Design review of a minibinder against a bacterial acetyl esterase

A lysine on one of the esterase's helices stood out at this site: in the starting model, four binder residues met it, using hydrogen bonds, a salt bridge and nonpolar packing. The binder was a helical protein of 73 residues. All structures and effects here were computed, with a prediction of the interface deciding each verdict in place of an assay.

Target sequence: MSRLTHILAGISCLLPALAASATQAQSASASEPYRPQACSEHVTPATADVARDPDLAPAVRELLVKLDKNESPFWELPQPKPQAILTALQNQTPVDMSGVATTERTLTVDGREAKLFIMKPDHPAANPGVILFLHGGVWIVGNFENHKRLLRDIVVESGQPAVFLQYTTLPEARYPVQMDQAYAALEWIGSHAGEIGGDPARIAVVGNSVGGDMTAALTLMAKDRKGPKIGYQVLLWPATDASVDTCSYEQFANDRFLSRSFMKYGWDLYAPTEAEKNNPYVSPLRASLDQLHGLPPALVITDQNDVLRDDGETYGMRLQDAGVPTVSTRYEGTIHDFGLLNAFADQPTTRAMIRQVADGIRAHIGG

Starting binder: SGDGIPTDSEEMDAFFWAIKFFANNYTDDSDPEAFIEEARQKYLKEYGREKLANKVAADVRLLIKQYDKAAGR

The predicted pose of the binder on its target:
């Protein structure tokens, strides 16, 4: 009996120290900003001979060969040339806009007008929520016309009405204007979703490229402000960090549609100071685990041959480490914006991506 | 064939040629109709393909329309 008591006393003295040590390490790590990892080794650039790259799907090689013939990059030209070129590229492929009706309204935020495009499915889900869509284009280009087919496909396949925010682009305004407009659009949905046939308690936010960055940032803002509840986030080949130094940025810097130099240019115009770049509302990847904790369930889609691939994949892992239910899927043979580009609308990868997104939306906000 | 119906690949090549011509040469001071005709004539002189040169003119016209819309004109 006395030998057992001495053993228990010895165990009691050690347990508090081990528990305290583990708790302390976890708390410090969970509250610290994440430091994005630069590529630790030199990565061989993807071949400039895109016609012979086995990592590109045939339709993707065909487009990239045409782009290479005509020199790059159109996107670094002075406005409005990049916008005109993006619209012309998208309009080369006729699109199916059936199954939806679209209306417009204007939202005024801090004396600036931002347009909302409201897209309703002809055949809605039984109990629809609302999609908020935040578009790509490096904050420099992009509008409803450029994105309408991607949004239409998601609306038709999910049965959910959507609100598309046409935010103010660079150089007219920079951070935080775009995020203030996104938050005002979220609040508008929280108050008016019933008017567009949706439930304001069931919101999914979807964004591609820098719109994916804005989607991630908006979930943080909504948590911090106790704003309208976001039930699901869909990050389509997202940017997540203002640095341009990952291994995917090095590998795919050139000849893969979205260049490293254009991303650098866009980041520096959007958030010119290091303080802004460190803000999780600009670089959600830099958020602590405590900041990420309790964010909505996420779908992260990444593209094999994309400067932003590591941004999306690392952010998906950070969400999982914070306890956020997250699915991350890399689509092979693809480039940045493969699901947006109308030339790829009928590709098996685009159709599979649209179905995955729609299935996720139905599972999390209803349908 | 200079007299034949262009292939989809040839039309896409002409489209990217039109983008390059527009990107390098169009400015706020350009006369739109003179610029479109200049593009058509330069393509025709270089390639001799009248149907594709006419497509280039049409593509440049659409690019200018999008340029003016984006500039607020």
């Amino acid at each position: 009996m006395s030998r057992l008591t001495h053993i228990l006393a010895g165990i009691s003295c050690l347990l508090p120290a081990l528990a305290a040590s583990a708790t302390q390490a976890q708390s410090a790590s969970a509250s610290e900003p994440y430091r994005p990892q630069a590529c630790s080794e030199h990565v061989t650039p993807a071949t400039a001979d895109v016609a012979r790259d086995p990592d590109l799907a045939p339709a993707v090689r065909e487009l990239l060969v045409k782009l290479d013939k005509n020199e790059s990059p159109f996107w670094e030209l002075p406005q409005p040339k990049p916008q005109a070129i993006l619209t012309a590229l998208q309009n080369q492929t006729p699109v199916d806009m059936s199954g939806v009706a679209t209306t417009e309204r204007t939202l005024t935020v801090d004396g600036r007008e931002a347009k909302l495009f409201i897209m309703k499915p002809d055949h809605p889900a039984a109990n629809p929520g609302v999609i908020l869509f935040l578009h790509g284009g490096v904050w420099i280009v992009g509008n409803f016309e450029n994105h309408k087919r991607l949004l239409r496909d998601i609306v038709v396949e999910s049965g959910q009405p959507a609100v598309f925010l046409q935010y103010t682009t660079l150089p007219e305004a920079r951070y935080p204007v775009q995020m203030d407009q996104a938050y005002a659009a979220l609040e508008w949905i929280g108050s008016h979703a019933g008017e567009i046939g949706g439930d304001p308690a069931r919101i999914a936010v979807v964004g591609n490229s820098v719109g994916g960055d804005m989607t991630a940032a908006l979930t943080l803002m909504a948590k911090d402000r106790k704003g309208p509840k976001i039930g699901y986030q869909v990050l389509l080949w997202p940017a997540t960090d203002a640095s341009v130094d990952t291994c995917s940025y090095e590998q795919f810097a050139n000849d893969r549609f979205l260049s490293r130099s254009f991303m650098k240019y866009g980041w520096d115009l959007y958030a010119p100071t290091e303080a802004e770049k460190n803000n999780p509302y600009v670089s959600p990847l830099r958020a602590s685990l405590d900041q990420l904790h309790g964010l909505p369930p996420a779908l992260v889609i990444t593209d094999q041959n994309d400067v932003l691939r590591d941004d999306g994949e690392t952010y998906g892992m950070r969400l999982q480490d914070a306890g956020v239910p997250t699915v991350s899927t890399r689509y092979e043979g693809t480039i940045h914006d493969f699901g947006l580009l109308n030339a790829f609308a009928d590709q098996p990868t685009t159709r599979a991506m649209i179905r995955q997104v729609a299935d996720g939306i139905r599972a999390h906000i209803g349908g | 064939s200079g007299d034949g119906i262009p292939t989809d690949s040839e039309e896409m090549d002409a489209f990217f040629w039109a983008i390059k011509f527009f990107a390098n040469n169009y400015t706020d001071d350009s006369d739109p109709e003179a610029f479109i005709e200049e593009a058509r004539q330069k393509y025709l002189k270089e390639y001799g393909r009248e149907k594709l040169a006419n497509k280039v003119a049409a593509d440049v016209r659409l690019l200018i329309k999008q340029y003016d819309k984006a500039a607020g004109r």

That lysine was the target's K66, met by S9, M12, D13 and F16 on the binder's first helix. Farther along, binder F15, I19 and F22 covered a largely nonpolar stretch including target F74, A84, I85, A88 and L89, while the backbones of A23 and Y26 hydrogen-bonded to target K81. The binder's third helix laid L63, Q66, Y67 and A70 along the target from P80 to A88. Each mutant was built on the best design so far, called the parent, and compared with it. Mutations always refer to the binder.

The binder with Y47F/K51R/K69I was predicted to bind more avidly than its parent, the starting design. Position 47 lay on the second helix and the other two on the third, and none held a steady contact with the target before or after, so the contacts did not explain the gain. An effect on the binder's own fold was possible. All three mutations were carried forward.

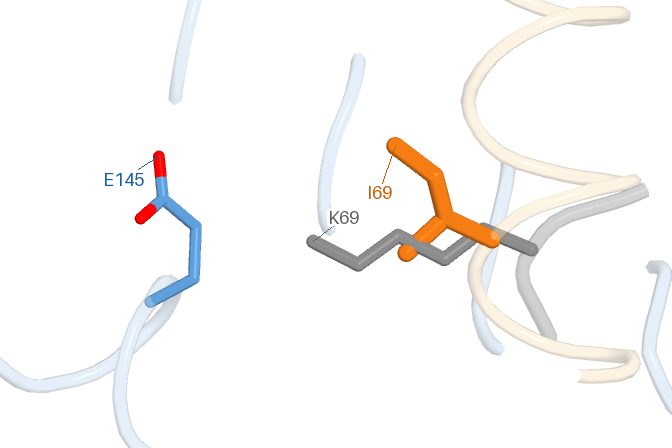
Binder K69I is shown with target E145, with the old side chain in gray, the new one in orange and the target in blue. These views use one predicted model apiece and draw its polar contacts as dashes; only those that persist from model to model count as bonds in the text.

With F22Y/A70I, the binder ranked far below the parent in predicted binding. F22 had packed against target K81, A84 and I85, and the tyrosine kept K81 and I85 but lost A84. I70 touched target P80 and Q83, as the alanine had. The added hydroxyl may have suited that nonpolar patch poorly, or the branched isoleucine may have been awkward at the edge, but the small contact change could not settle which.

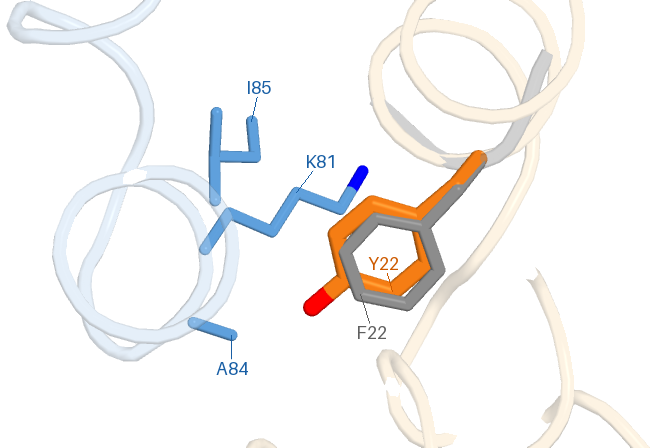
Binder F22Y is shown with target K81, A84 and I85.

What D13W/F15H/A23E did, in the model, was sharply reduce binding. No reliable pose emerged. In the parent, D13 had formed salt bridges with target K66 and K69, F15 had rested on A88, L89 and Q92, and the backbone of A23 had bonded to K81. Removing a complementary charge, making a nonpolar ring polar and adding a carboxylate could each have contributed.

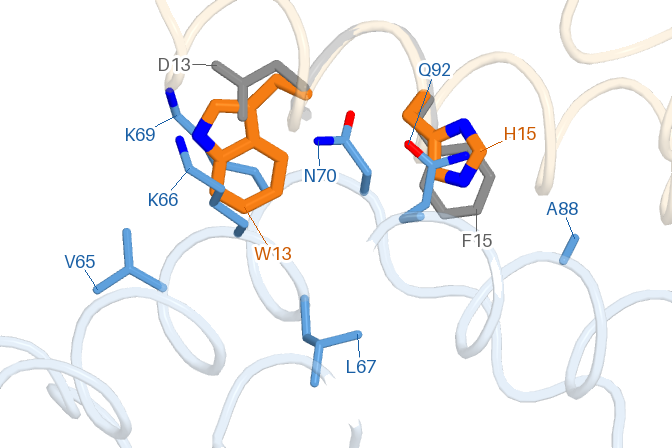
Binder F15H and D13W, laid onto the parent's pose, are shown with target V65, K66, L67, K69, N70, A88 and Q92.

D13Y/F22Y seemed to hurt predicted binding severely. The model could not place this mutant with confidence either. Tyrosine at 13 could not replace the aspartate's charge beside the target's lysines, and tyrosine at 22 again brought a hydroxyl to the patch around target A84 and I85. F22Y had now appeared in two large losses, though never alone.

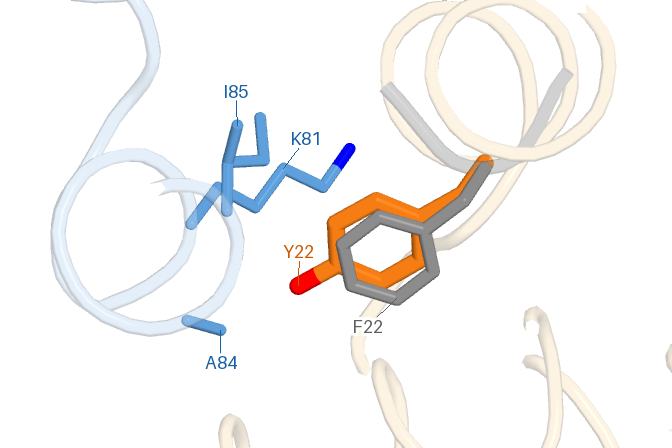
Binder F22Y is shown beside target K81, A84 and I85.

A23I/A70I lowered the computed affinity by a wide margin. Yet I23 kept the backbone bond to target K81 and added packing on L77 and I85, I70 still met P80 and Q83, and binder K55 and D59 gained hydrogen bonds to target Q92. These added contacts did not account for the loss. A70I was shared with an earlier poor mutant, which cast suspicion on bulk at 70 without clearing A23I.

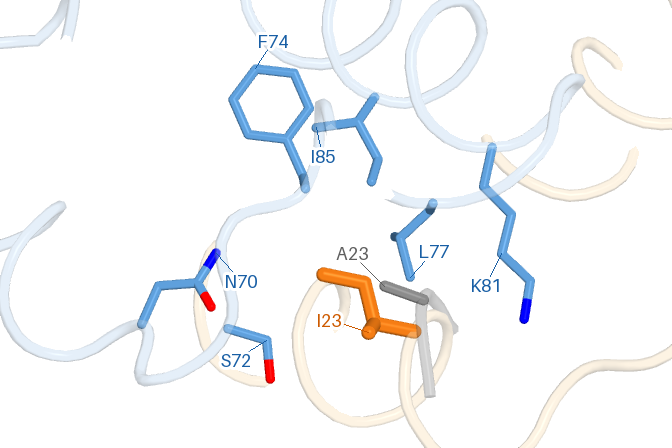
Binder A23I is shown with target N70, S72, F74, L77, K81 and I85.

F16L/I19A was modeled next, and it appeared to enhance binding. In the parent, F16 had reached target L63, K66, L67, N70 and L89, whereas the leucine kept only K66, L67 and N70. Position 19 exchanged the isoleucine's contact with target I85 for an alanine contact with F74. Elsewhere, binder M12 gained packing on target L89 and Q92, and binder K55 a hydrogen bond to Q92. Trimming side chains one turn apart may have let the first helix settle more comfortably. Both mutations were kept, and this mutant became the parent.

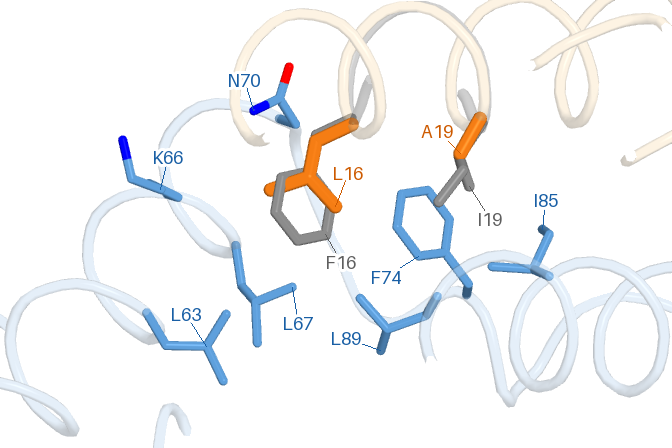
Binder F16L and I19A are shown with target L63, K66, L67, N70, F74, I85 and L89.

The binder with D13Q/Q66V was expected to bind far less avidly than the new parent. Q13 only grazed target K66 and K69, the salt bridge to K66 was gone, and so were the hydrogen bonds from binder S9 to that lysine. V66 kept the glutamine's contacts with target A84 and T87 and added Q83, which binder A70 no longer touched. A few other contacts appeared, including binder A23 on target L77. The loss of polar bonds around target K66 was the likelier cause, although the valine could not be excluded.

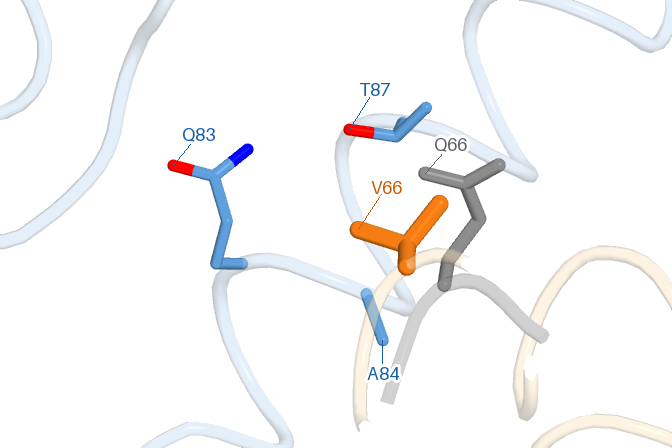
Binder Q66V is shown with target Q83, A84 and T87.

With L16Y/F22N/Y67F, the predicted ranking fell well below the parent's. There was no trustworthy pose to inspect. Asparagine at 22 removed the ring that had covered target K81, A84 and I85, tyrosine at 16 brought a hydroxyl near target L67, and phenylalanine at 67 took one from the ring lying on target P80 and K81. On chemistry alone, F22N was the most drastic change.

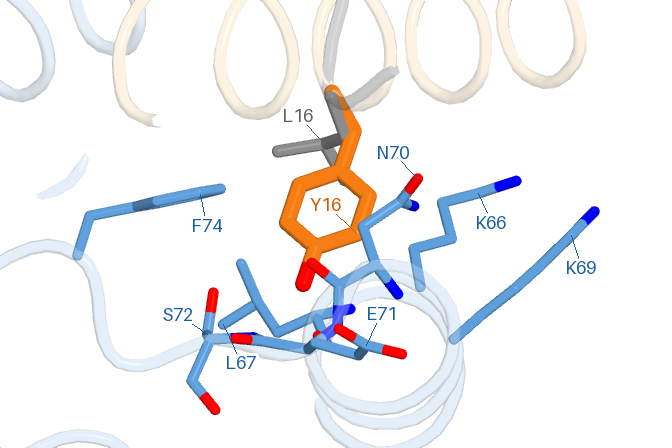
Binder L16Y, laid onto the parent's pose, is shown with target K66, L67, K69, N70, E71, S72 and F74.

What K20H/L44R did was leave predicted binding about as it was. K20 had packed on target N70 and formed a salt bridge with E71, in a loop, while the histidine merely packed on E71. Position 44, on the second helix, made no lasting target contact in either form. The salt bridge therefore looked dispensable, perhaps because water competes well for exposed charges. The parent was retained.

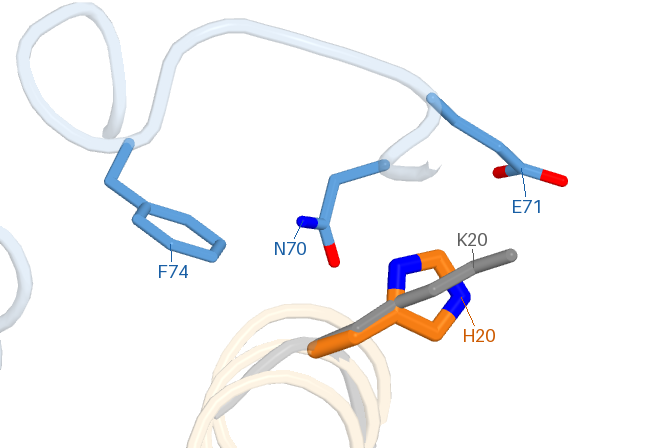
Binder K20H is shown with target N70, E71 and F74.

L16F/K45A seemed to matter little for computed binding. The restored phenylalanine regained target L63 and L89, while binder M12 lost L89, and position 45 stayed clear of the target. Positions 12 and 16 apparently could take turns covering L89. This also hinted that the earlier gain owed more to I19A than to F16L, provided K45A was neutral. Neither mutation was kept.

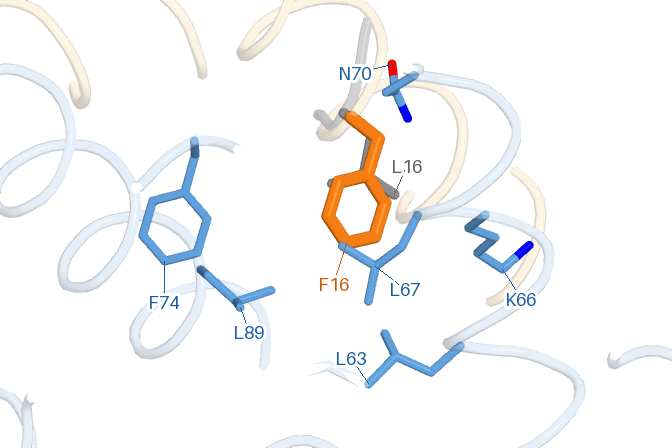
Binder L16F is shown with target L63, K66, L67, N70, F74 and L89.

F15G/Y67R lowered the predicted affinity steeply. The model found no dependable placement. Glycine removed the ring that had lain across target A88, L89 and Q92, and may also have loosened the first helix. Arginine replaced the ring on target P80 and K81 with a positive charge beside a lysine. Either could have been enough.

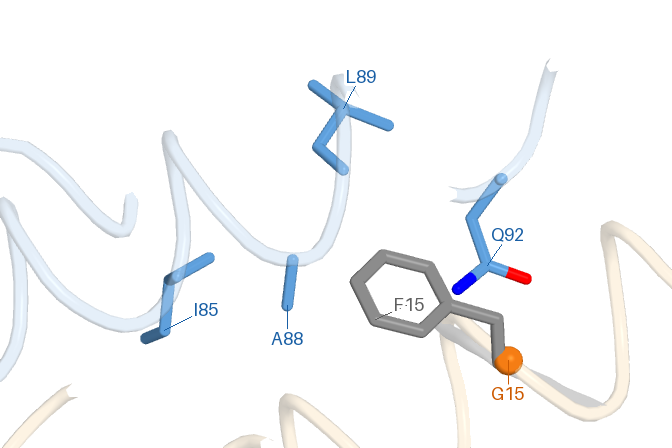
Binder F15G, laid onto the parent's pose, is shown with target I85, A88, L89 and Q92.

When A19S/L63F/Q66H was modeled, it appeared to impair binding greatly. The pose was again uncertain. Serine added polarity where A19 had met target F74, and rigid rings replaced L63, which had fitted against target I85 and A88, and Q66, which had lain on A84 and T87. Crowding against the target helix was a plausible but unproven explanation.

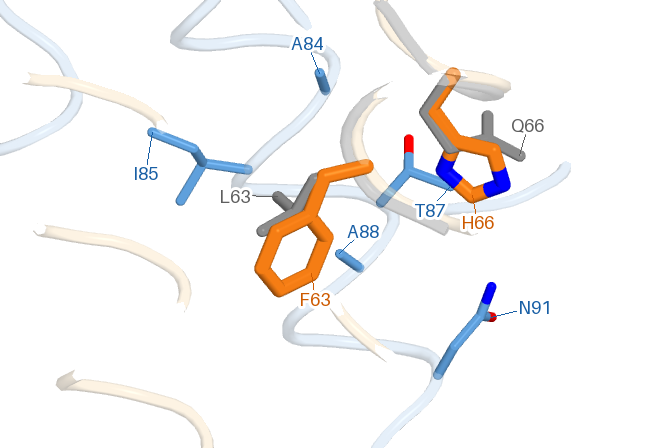
Binder Q66H and L63F, laid onto the parent's pose, are shown with target A84, I85, T87, A88 and N91.

The binder with D13L/L63I was predicted to bind much less avidly than the parent. L13 still packed on target K66, but the salt bridge vanished and binder S9 again lost its hydrogen bonds. I63 kept target A88 and traded I85 for A84. The same S9 loss had accompanied D13Q, suggesting that the aspartate helped hold the lysine where S9 could reach it, though the altered fit at 63 may have added to the drop.

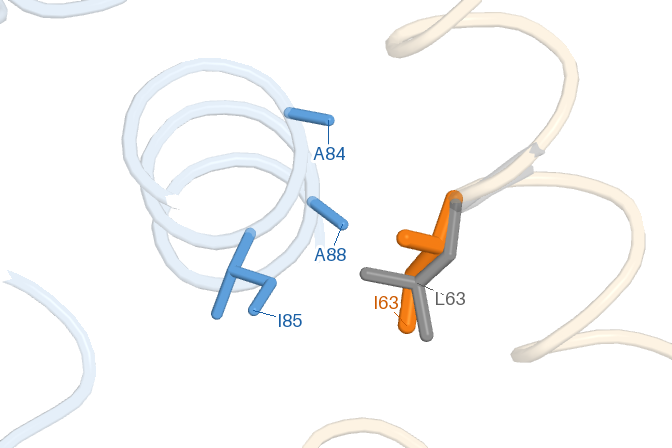
Binder L63I is shown with target A84, I85 and A88.

With D13G/A19E/K55S, the binder ranked far beneath the parent as a predicted binder. No convincing complex was obtained. Glycine gave up the salt bridge to target K66, glutamate put a charge where alanine had touched target F74, and serine was probably too short to keep K55's hydrogen bond to target Q92. Their shares could not be separated.

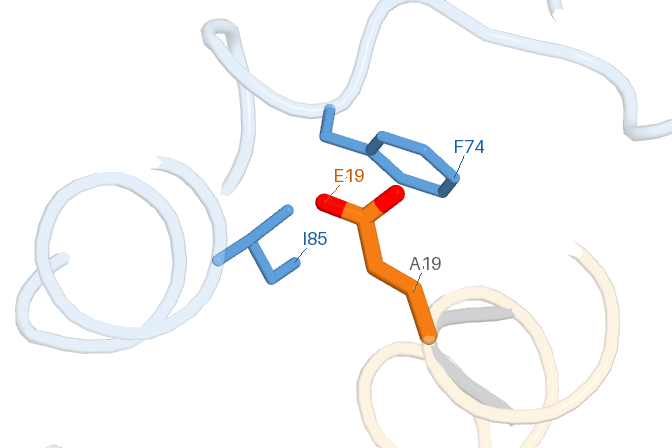
Binder A19E, laid onto the parent's pose, is shown with target F74 and I85.

The best design overall was F16L/I19A/Y47F/K51R/K69I. It had a confidently modeled interface and was predicted to bind far better than the starting design.

Final binder: SGDGIPTDSEEMDAFLWAAKFFANNYTDDSDPEAFIEEARQKYLKEFGRERLANKVAADVRLLIKQYDIAAGR

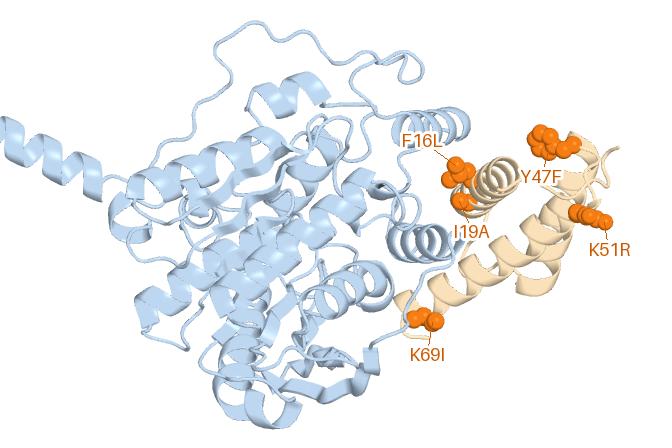
The final complex is shown with the target in pale blue, the binder in pale orange and the side chains that differ from the start as orange spheres.

The predictions favored a binder that met target K66 with aspartate at 13, supported by S9, and covered the nonpolar stretch with phenylalanines at 15 and 22. Between them, the preferred arrangement was a small nonpolar residue at 19 against target F74, with either leucine or phenylalanine at 16. On the third helix, the best design kept leucine at 63 against target I85 and A88, along with Q66, Y67 and a small residue at 70. Positions 20, 44 and 45 appeared tolerant. Every mutation came in company, so these assignments remained inferences, but the changes the predictions argued against were losing the charge at 13, stripping the rings at 15 or 67, adding polarity at 15, 19 or 22, reshaping 63 and enlarging 70.